# A minibinder against a cyanobacterial heme-binding protein

The target, a heme-binding protein from Cyanophyceae, or possibly one domain of it: MVDLTLEIANTVARAALAKAQELGVSITVSIVDESGRLVLCMRGNNLSFLTPEFAQAKAVAAVAFRKGTDELAISREKFPAFWGTVPSIASEPLLPSKGGVPLRVNGHVIGAVGCSGASSEDDHECAIAGASKVE

The starting binder, 91 residues long: DDEEKLVAEKDDARLVVAKEDGYYDIRLYADEDGEVDLEIRGPKDSKEDFAKEAVEALDTYKEYTDDEDIKELLELLLDEDILLDALDDDD

Co-folded model of the target and the binder:
Amino acid sequence: MVDLTLEIANTVARAALAKAQELGVSITVSIVDESGRLVLCMRGNNLSFLTPEFAQAKAVAAVAFRKGTDELAISREKFPAFWGTVPSIASEPLLPSKGGVPLRVNGHVIGAVGCSGASSEDDHECAIAGASKVE
Amino acid sequence: DDEEKLVAEKDDARLVVAKEDGYYDIRLYADEDGEVDLEIRGPKDSKEDFAKEAVEALDTYKEYTDDEDIKELLELLLDEDILLDALDDDD
């Protein structure tokens, strides 16, 4: 069984940032482990001080639900009452918006990556690029 | 209370190490009142492995960031031995 290491998190972050550069945007990337604890955060150039928190909250949502937050965003549209109560129940901020992707090795979720700072679509593409480095 | 150790600074940019319940926490700030620009956390299981991997993450950020104070700070003071000393509580 492979656990999330800082080496893996750095590889993920590098790929997410590289995708952002390719797209001509800036993003903040945060990686959390399977317990939702922060491992690594890199704030993108010229971004709001809130983007580390938003990126982290997307990663936490992705690992907690073991799904990309693009799927959770669809769920939020279908079930707004449920998602409206989550902030009053969860002890950690959760953000079910595009840009969060689980990190999987051999089918096991070892953590998640979250990206924030650009459009929802670009955030998602950067998170996917980061996650693609993990097998 | 929490142990927070200033490892390096340049103008308003600073790199600190904090020790929390079972974890090391490295934080880099571009200014005194801002949120972190870089944060690295890891369990206290192996200080040497954490420091080595943290240097690699710091190098990744140095290569990426446009913040000149952060670049200078990382260029001058980043190495594994400095981080190992900062993580050591015995001194």
């Amino acid at each position: 069984m492979v656990d999330l290491t800082l080496e893996i998190a750095n590889t993920v972050a590098r790929a997410a940032l590289a995708k952002a550069q390719e797209l001509g945007v800036s993003i903040t990337v945060s990686i959390v482990d399977e317990s939702g604890r922060l491992v690594l955060c890199m704030r993108g150039n010229n971004l709001s001080f809130l983007t580390p928190e938003f990126a982290q909250a997307k990663a936490v949502a992705a690992v907690a639900f073991r799904k990309g937050t693009d799927e959770l965003a669809i769920s939020r549209e279908k079930f707004p009452a449920f998602w409206g109560t989550v902030p009053s129940i969860a002890s950690e901020p959760l953000l079910p918006s595009k840009g969060g992707v689980p990190l999987r090795v051999n089918g096991h979720v070892i953590g998640a990556v979250g990206c924030s700072g650009a459009s929802s679509e670009d955030d998602h593409e950067c998170a996917i690029a980061g996650a693609s480095k993990v097998e | 209370d929490d142990e927070e150790k200033l490892v390096a600074e340049k103008d308003d940019a600073r790199l600190v190490v904090a020790k929390e319940d079972g974890y090391y926490d490295i934080r880099l700030y571009a200014d005194e009142d801002g949120e972190v620009d870089l944060e690295i956390r890891g369990p206290k299981d192996s200080k040497e492995d954490f420091a080595k991997e943290a240097v690699e993450a710091l190098d990744t950020y140095k290569e990426y960031t446009d913040d000149e104070d952060i670049k200078e700070l990382l260029e001058l003071l980043l190495d594994e031995d400095i981080l190992l000393d900062a993580l050591d509580d015995d001194d």

The site combined a target strand, V39 to M42, with a neighboring helix running from L6 to Q21 and a loop bearing R43, G44, N45 and F49. The binder's fourth strand paired with the target strand, while its first helix lay against the target helix. Every structure and binding effect here came from a prediction, presumably a reasonable guess, and none was measured.

Each variant was built on the best design so far, called the parent, and compared with it. Substitutions always refer to the binder.

## The paired strand and the helix beside it

The first variant combined E35→F, L38→K and R41→Y along the binder's strand. E35 had rested on target F49, near the like charge of target E53, and L38 had touched target M42. R41 had lain against target L38, with a backbone hydrogen bond to target V39. The calculation strongly disfavored the variant and could not place it reliably, so the starting design remained the parent. Putting a charged lysine against methionine may have been costly, but there were no trustworthy contacts to test that idea.

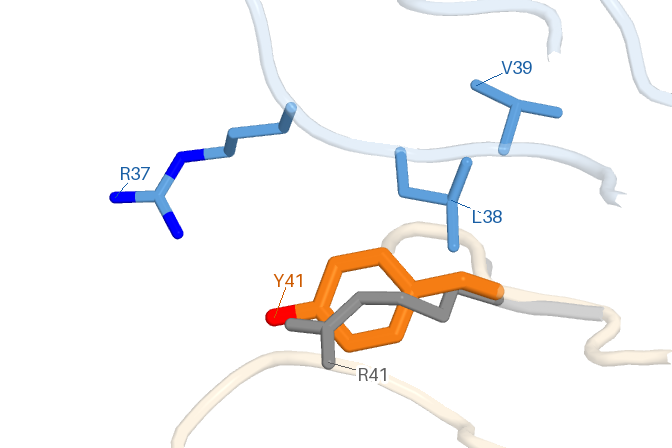
R41→Y laid onto the parent's pose near target R37, L38 and V39, with the old side chain gray, the new one orange and target residues blue. Each close-up shows one of several predicted models, with close polar atoms joined by dashes; the text goes by what most predictions agree on, which may be fewer bonds.

Next came V36→F and A57→F. Binder V36 had only grazed target R43 and P52, while A57 had sat against target N10. Binding was predicted to be far worse, again without a dependable pose. An alanine facing the target often leaves little spare room, so crowding at 57 was plausible, though either ring could have been responsible.

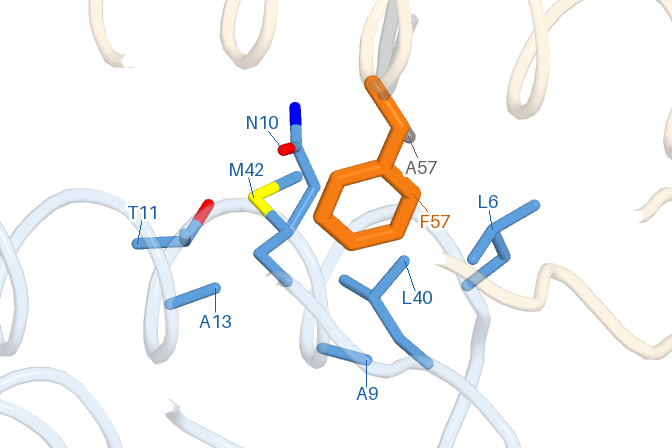
A57→F laid onto the parent's pose, with target L6, N10, A13, L40 and M42.

The third variant carried E39→N, R41→K and Y64→G. Binder E39 and R41 had both touched target L38, and their backbones had paired with target C41 and V39, respectively. Y64 had spread over target L17, Q21, G44 and N45, hydrogen-bonding to S26 and N45. This variant was heavily disfavored. The strand pairing survived, but G64 kept only the backbone bond to target N45. Losing the ring's broad packing was the likeliest cause, and glycine also tends to weaken a helix.

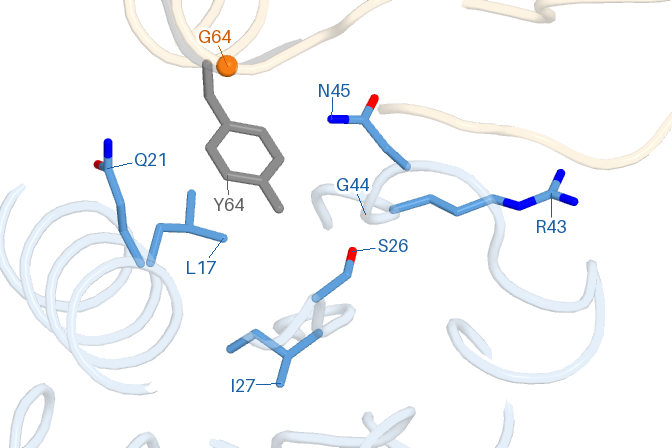
Y64→G, with target L17, Q21, S26, I27, G44 and N45.

I40→L, E53→M and A57→E were then tried together. Binder I40 had packed against target L6 and L40, and A57 against N10. Binder E53 had touched target L6 and E7 and hydrogen-bonded to their backbone. The prediction was for much worse binding, and no convincing complex emerged. Methionine could not have replaced those hydrogen bonds, and glutamate would have brought bulk and charge to position 57, but the effects could not be separated.

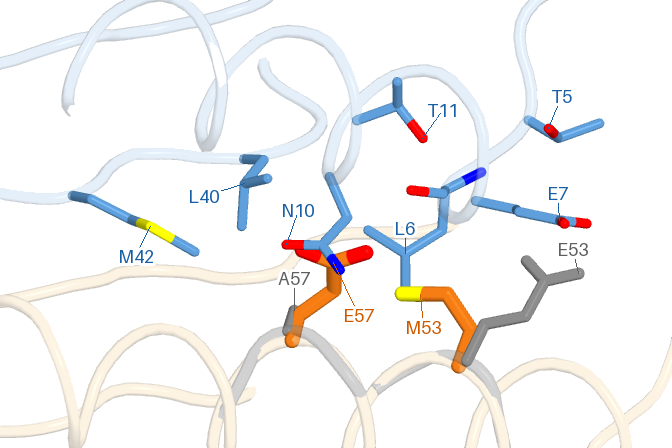
E53→M and A57→E laid onto the parent's pose, with target L6, E7, N10, L40 and M42.

Another variant joined E35→R, I40→Y and A54→R. In the parent, E35 lay on target F49, I40 met target L6 and L40, and A54 just reached L6. The calculation disfavored it by a wide margin. R35 did form a salt bridge with target E53, and Y40 still touched both leucines, but R54 found no steady partner. The binder's helix also lost hydrogen bonds to target E7 and N10, perhaps because the larger side chains nudged it aside.

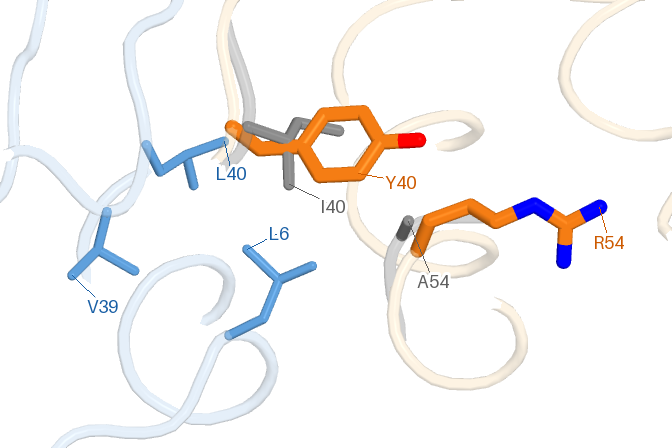
I40→Y and A54→R, with target L6, V39 and L40.

## The start of the target helix and the adjoining strand

E39→F and E53→Q replaced two binder acids. E39 had leaned on target L38, and E53 had held the backbone of target L6 and E7 while sitting close to E7's negative charge. The pair was predicted to bind better and became the parent. F39 kept the strand pairing and covered target V39 as well as L38, while Q53 preserved the hydrogen bonds without the charge. Better hydrophobic cover and reduced repulsion could both have helped, even though binder Y64 lost its bond to target S26.

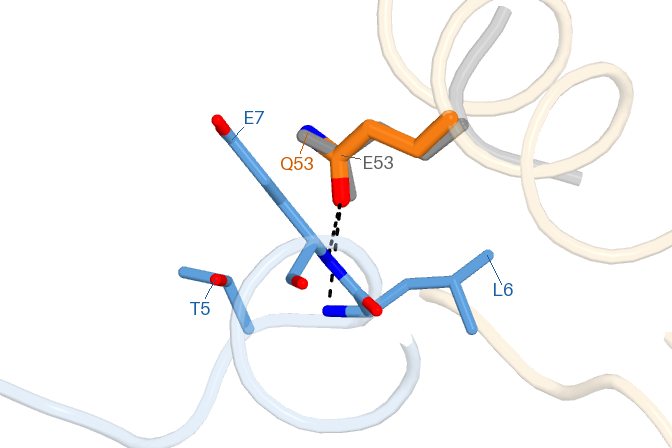
E53→Q, with target T5, L6 and E7.

On this parent, I40→R was paired with E56→Y. Binder I40 had been lodged against target L6 and L40, whereas E56 had made only light contact with N10. Predicted binding fell sharply, and the pose was too uncertain to read. An arginine among leucines would be hard to accommodate. Leucine, tyrosine and arginine at 40 had now all appeared in strongly disfavored variants, suggesting a preference for isoleucine's shape, although each came with other changes.

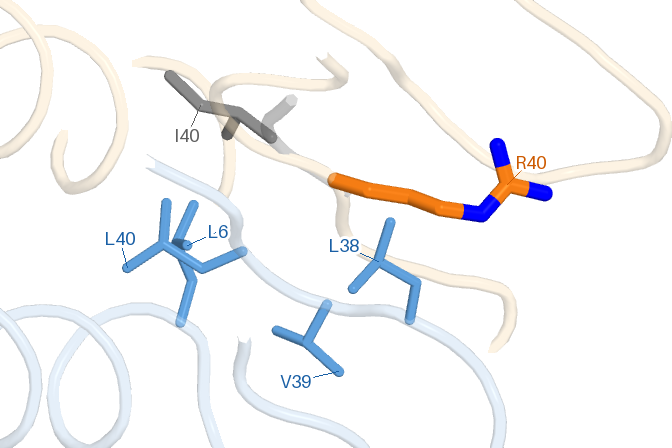
I40→R laid onto the parent's pose, with target L6, L38, V39 and L40.

## The surface around target M42 and R43

The next substitutions were E35→A and Y61→I. Binder E35 had touched target F49, and Y61 had packed on target M42 and R43 while hydrogen-bonding to the R43 backbone. This variant was predicted to bind worse. A35 still reached F49, but I61 retained only M42. A new salt bridge from binder E63 to target R14 apparently did not make up for the tyrosine's reach and hydroxyl.

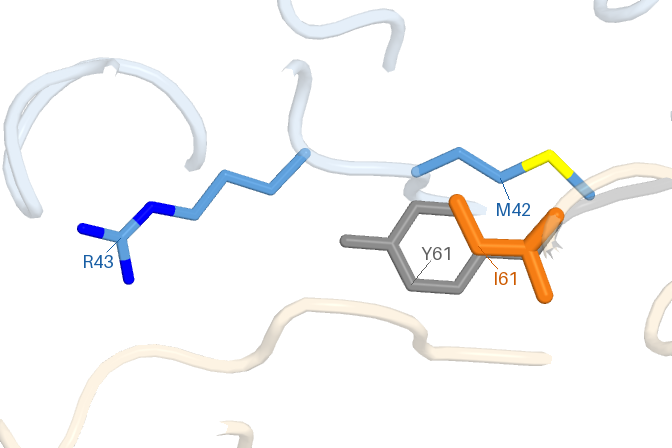
Y61→I, with target M42 and R43.

Y61→I was tried again with E35→Y and D37→I. Alongside the contacts of E35 and Y61 just described, binder D37 had paired with the backbone of target R43, packed on it and formed a salt bridge. The calculation disfavored this combination too. Y35 lay on target F49, I37 kept the packing and backbone bond without the salt bridge, and I61 again let go of R43. Binder Q53 also switched from target L6 and E7 to N10 for its hydrogen bonds. The repeated result cast suspicion on losing Y61, without isolating it.

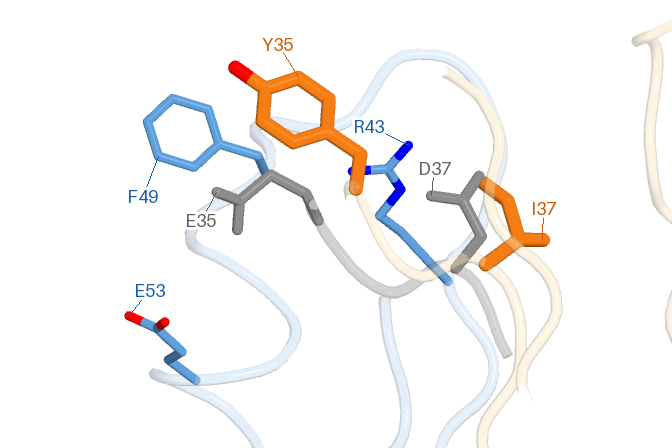
D37→I and E35→Y, with target R43, F49 and E53.

A57→F returned, accompanied by D85→A. Binder A57 had rested on target N10, and D85 had no steady target contact. The variant was predicted to bind much worse. F57 reached target L40, C41 and M42 as well as N10, but binder T60 lost its hold on N10 and M42, and Q53 lost its bond to L6. The ring seemed to win contacts by wedging in at its neighbors' expense.

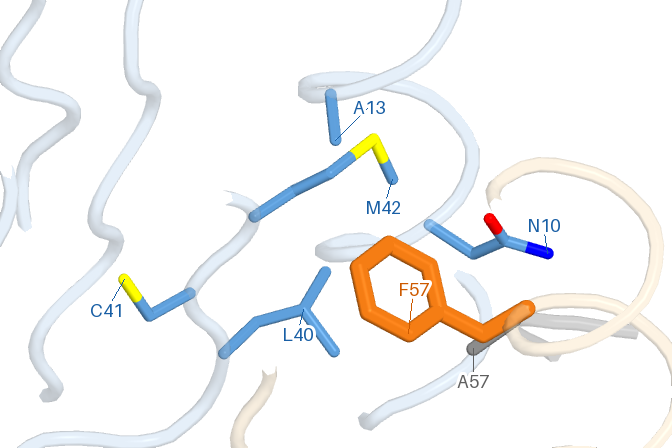
A57→F, with target N10, A13, L40, C41 and M42.

D37→E and F39→I followed. Binder D37 had formed the salt bridge with target R43, and F39 had covered target L38 and V39. Predicted binding was essentially unchanged, so the parent stayed. E37 kept the salt bridge, I39 packed on target L38 and C41, and both held their backbone bonds. Position 39 therefore seemed to accept an aliphatic side chain in place of a ring.

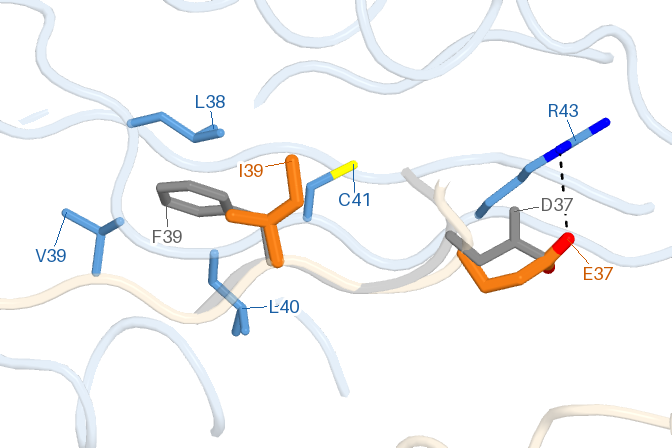
F39→I and D37→E, with target L38, V39, L40, C41 and R43.

V36→L, D37→A and V55→I were introduced together. Binder V36 had brushed target R43 and P52, D37 had gripped R43 through both backbone and side chain, and V55 had no steady contact. The calculation favored this variant, and all three substitutions passed into the new parent. L36 gained a backbone hydrogen bond to target R43, A37 kept the backbone pairing, and binder D31 took over the salt bridge. The strand may have settled better around R43, and I55 may have acted within the binder, but no single substitution could be credited.

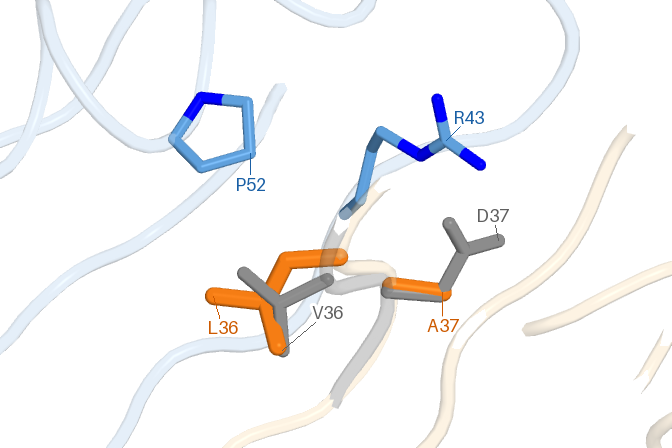
D37→A and V36→L, with target R43 and P52.

## The rim of the interface and the binder's loops

E35→D, A57→S and D66→S were made on the new parent. The old residues had touched target F49, N10 and N45, respectively, with D66 also making a backbone hydrogen bond. The calculation showed no clear preference. D35 stayed on F49, S57 hydrogen-bonded to N10, and S66 added a bond to N45. Binder Q53 again traded its bonds to target L6 and E7 for N10. Serine's tolerance at 57 fitted the idea that this position needed something small.

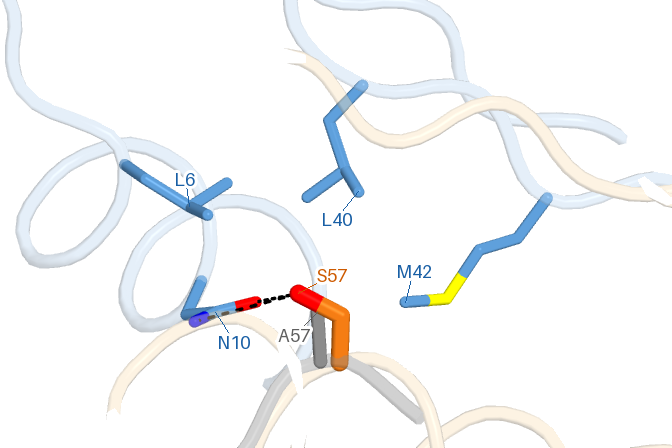
A57→S, with target L6, N10, L40 and M42.

Two loop substitutions came next, G22→D and D66→S. Binder G22 had no steady target contact, while D66 lay against target N45. Predicted binding stayed about level. D22 remained unengaged, and S66 exchanged packing for a hydrogen bond to N45, probably an even trade where water could compete.

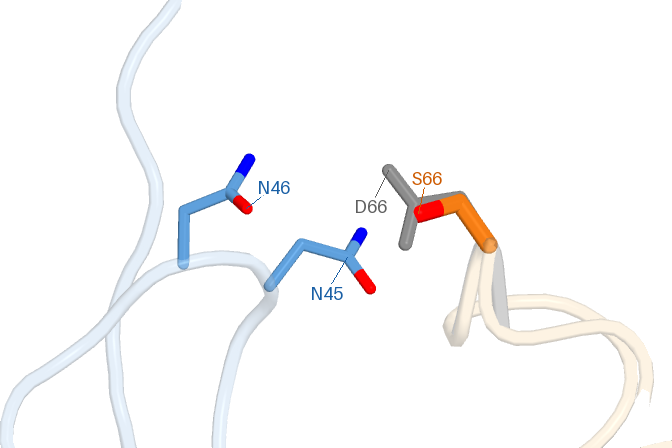
D66→S, with target N45 and N46.

E35→D was then combined with D67→N. Binder E35 had rested on target F49, and D67 had skimmed target N45. Neither parent nor variant was clearly favored. Both new residues made the same contacts as the old, suggesting that these conservative changes altered little.

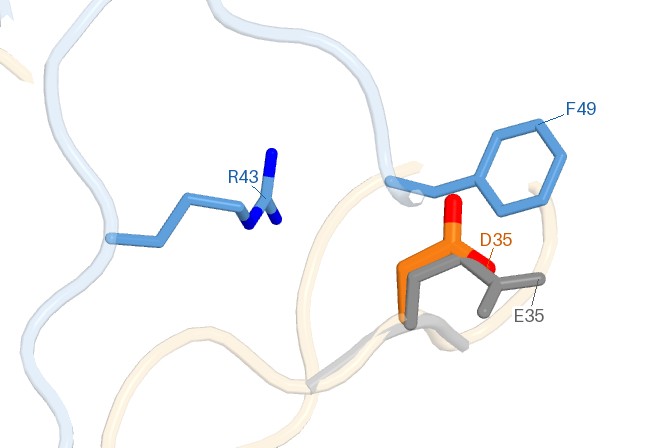
E35→D, with target R43 and F49.

D66→S and D67→N together changed the binder loop where both aspartates had met target N45, the second only faintly. The variant was predicted to bind about as well as the parent. S66 again hydrogen-bonded to N45, and N67 remained peripheral. Elsewhere, binder D33 replaced D31 as the partner of target R43, hinting that either acid could serve.

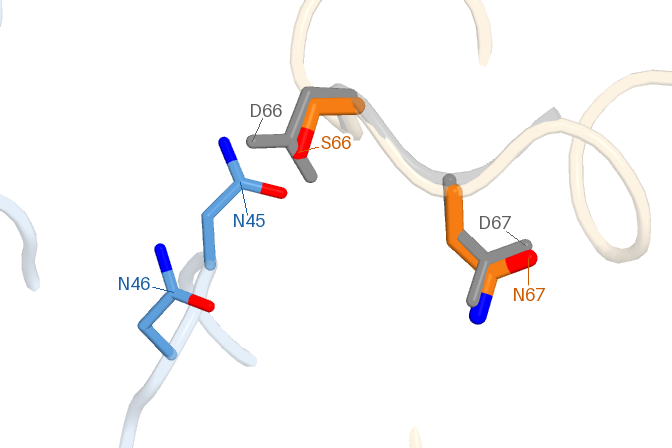
D66→S and D67→N, with target N45 and N46.

D33→N, L77→M and D85→A altered binder residues that had no steady contact with the target. The calculation was indifferent, and the new residues made no steady contacts either. Since D85→A was tolerated here, A57→F was the more probable culprit in their earlier pairing.

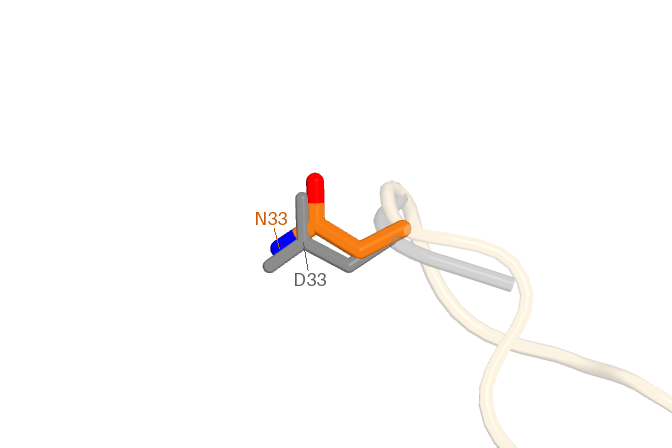
D33→N, with no target residue close enough to be drawn.

## What the target wants from a binder

The best design carried V36→L, D37→A, E39→F, E53→Q and V55→I. It was predicted to bind better than the starting design, with a confidently modelled interface.

Its sequence: DDEEKLVAEKDDARLVVAKEDGYYDIRLYADEDGELALFIRGPKDSKEDFAKQAIEALDTYKEYTDDEDIKELLELLLDEDILLDALDDDD

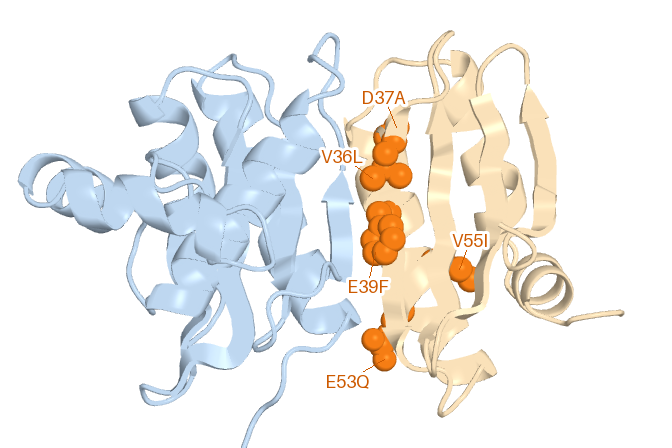
The whole final complex, with the target pale blue, the binder pale orange and side chains that differ from the start as orange spheres.

The predictions favor a binder strand whose backbone pairs with target V39, C41 and R43 through positions 41, 39 and 37. Along it, they favor leucine at 38 against target M42, a hydrophobic residue at 39 over target L38, and isoleucine at 40 against target L6 and L40. Position 37 need not be acidic, at least with leucine at 36 and a nearby loop acid to meet target R43.

On the binder's helix, the favored pattern is neutral glutamine at 53 by target L6 and E7, and alanine or serine at 57 against target N10, with T60 alongside. Tyrosine at 61 reaches target M42 and R43, and tyrosine at 64 covers target L17, Q21 and G44. Conservative polar changes at 35, 66 and 67 make little predicted difference.

Most of these preferences rest on substitutions made in groups. With that caution, the predictions argue against bulk at 57, against replacing I40, against charge at 38, and against trimming either tyrosine, even when the variant gains new contacts.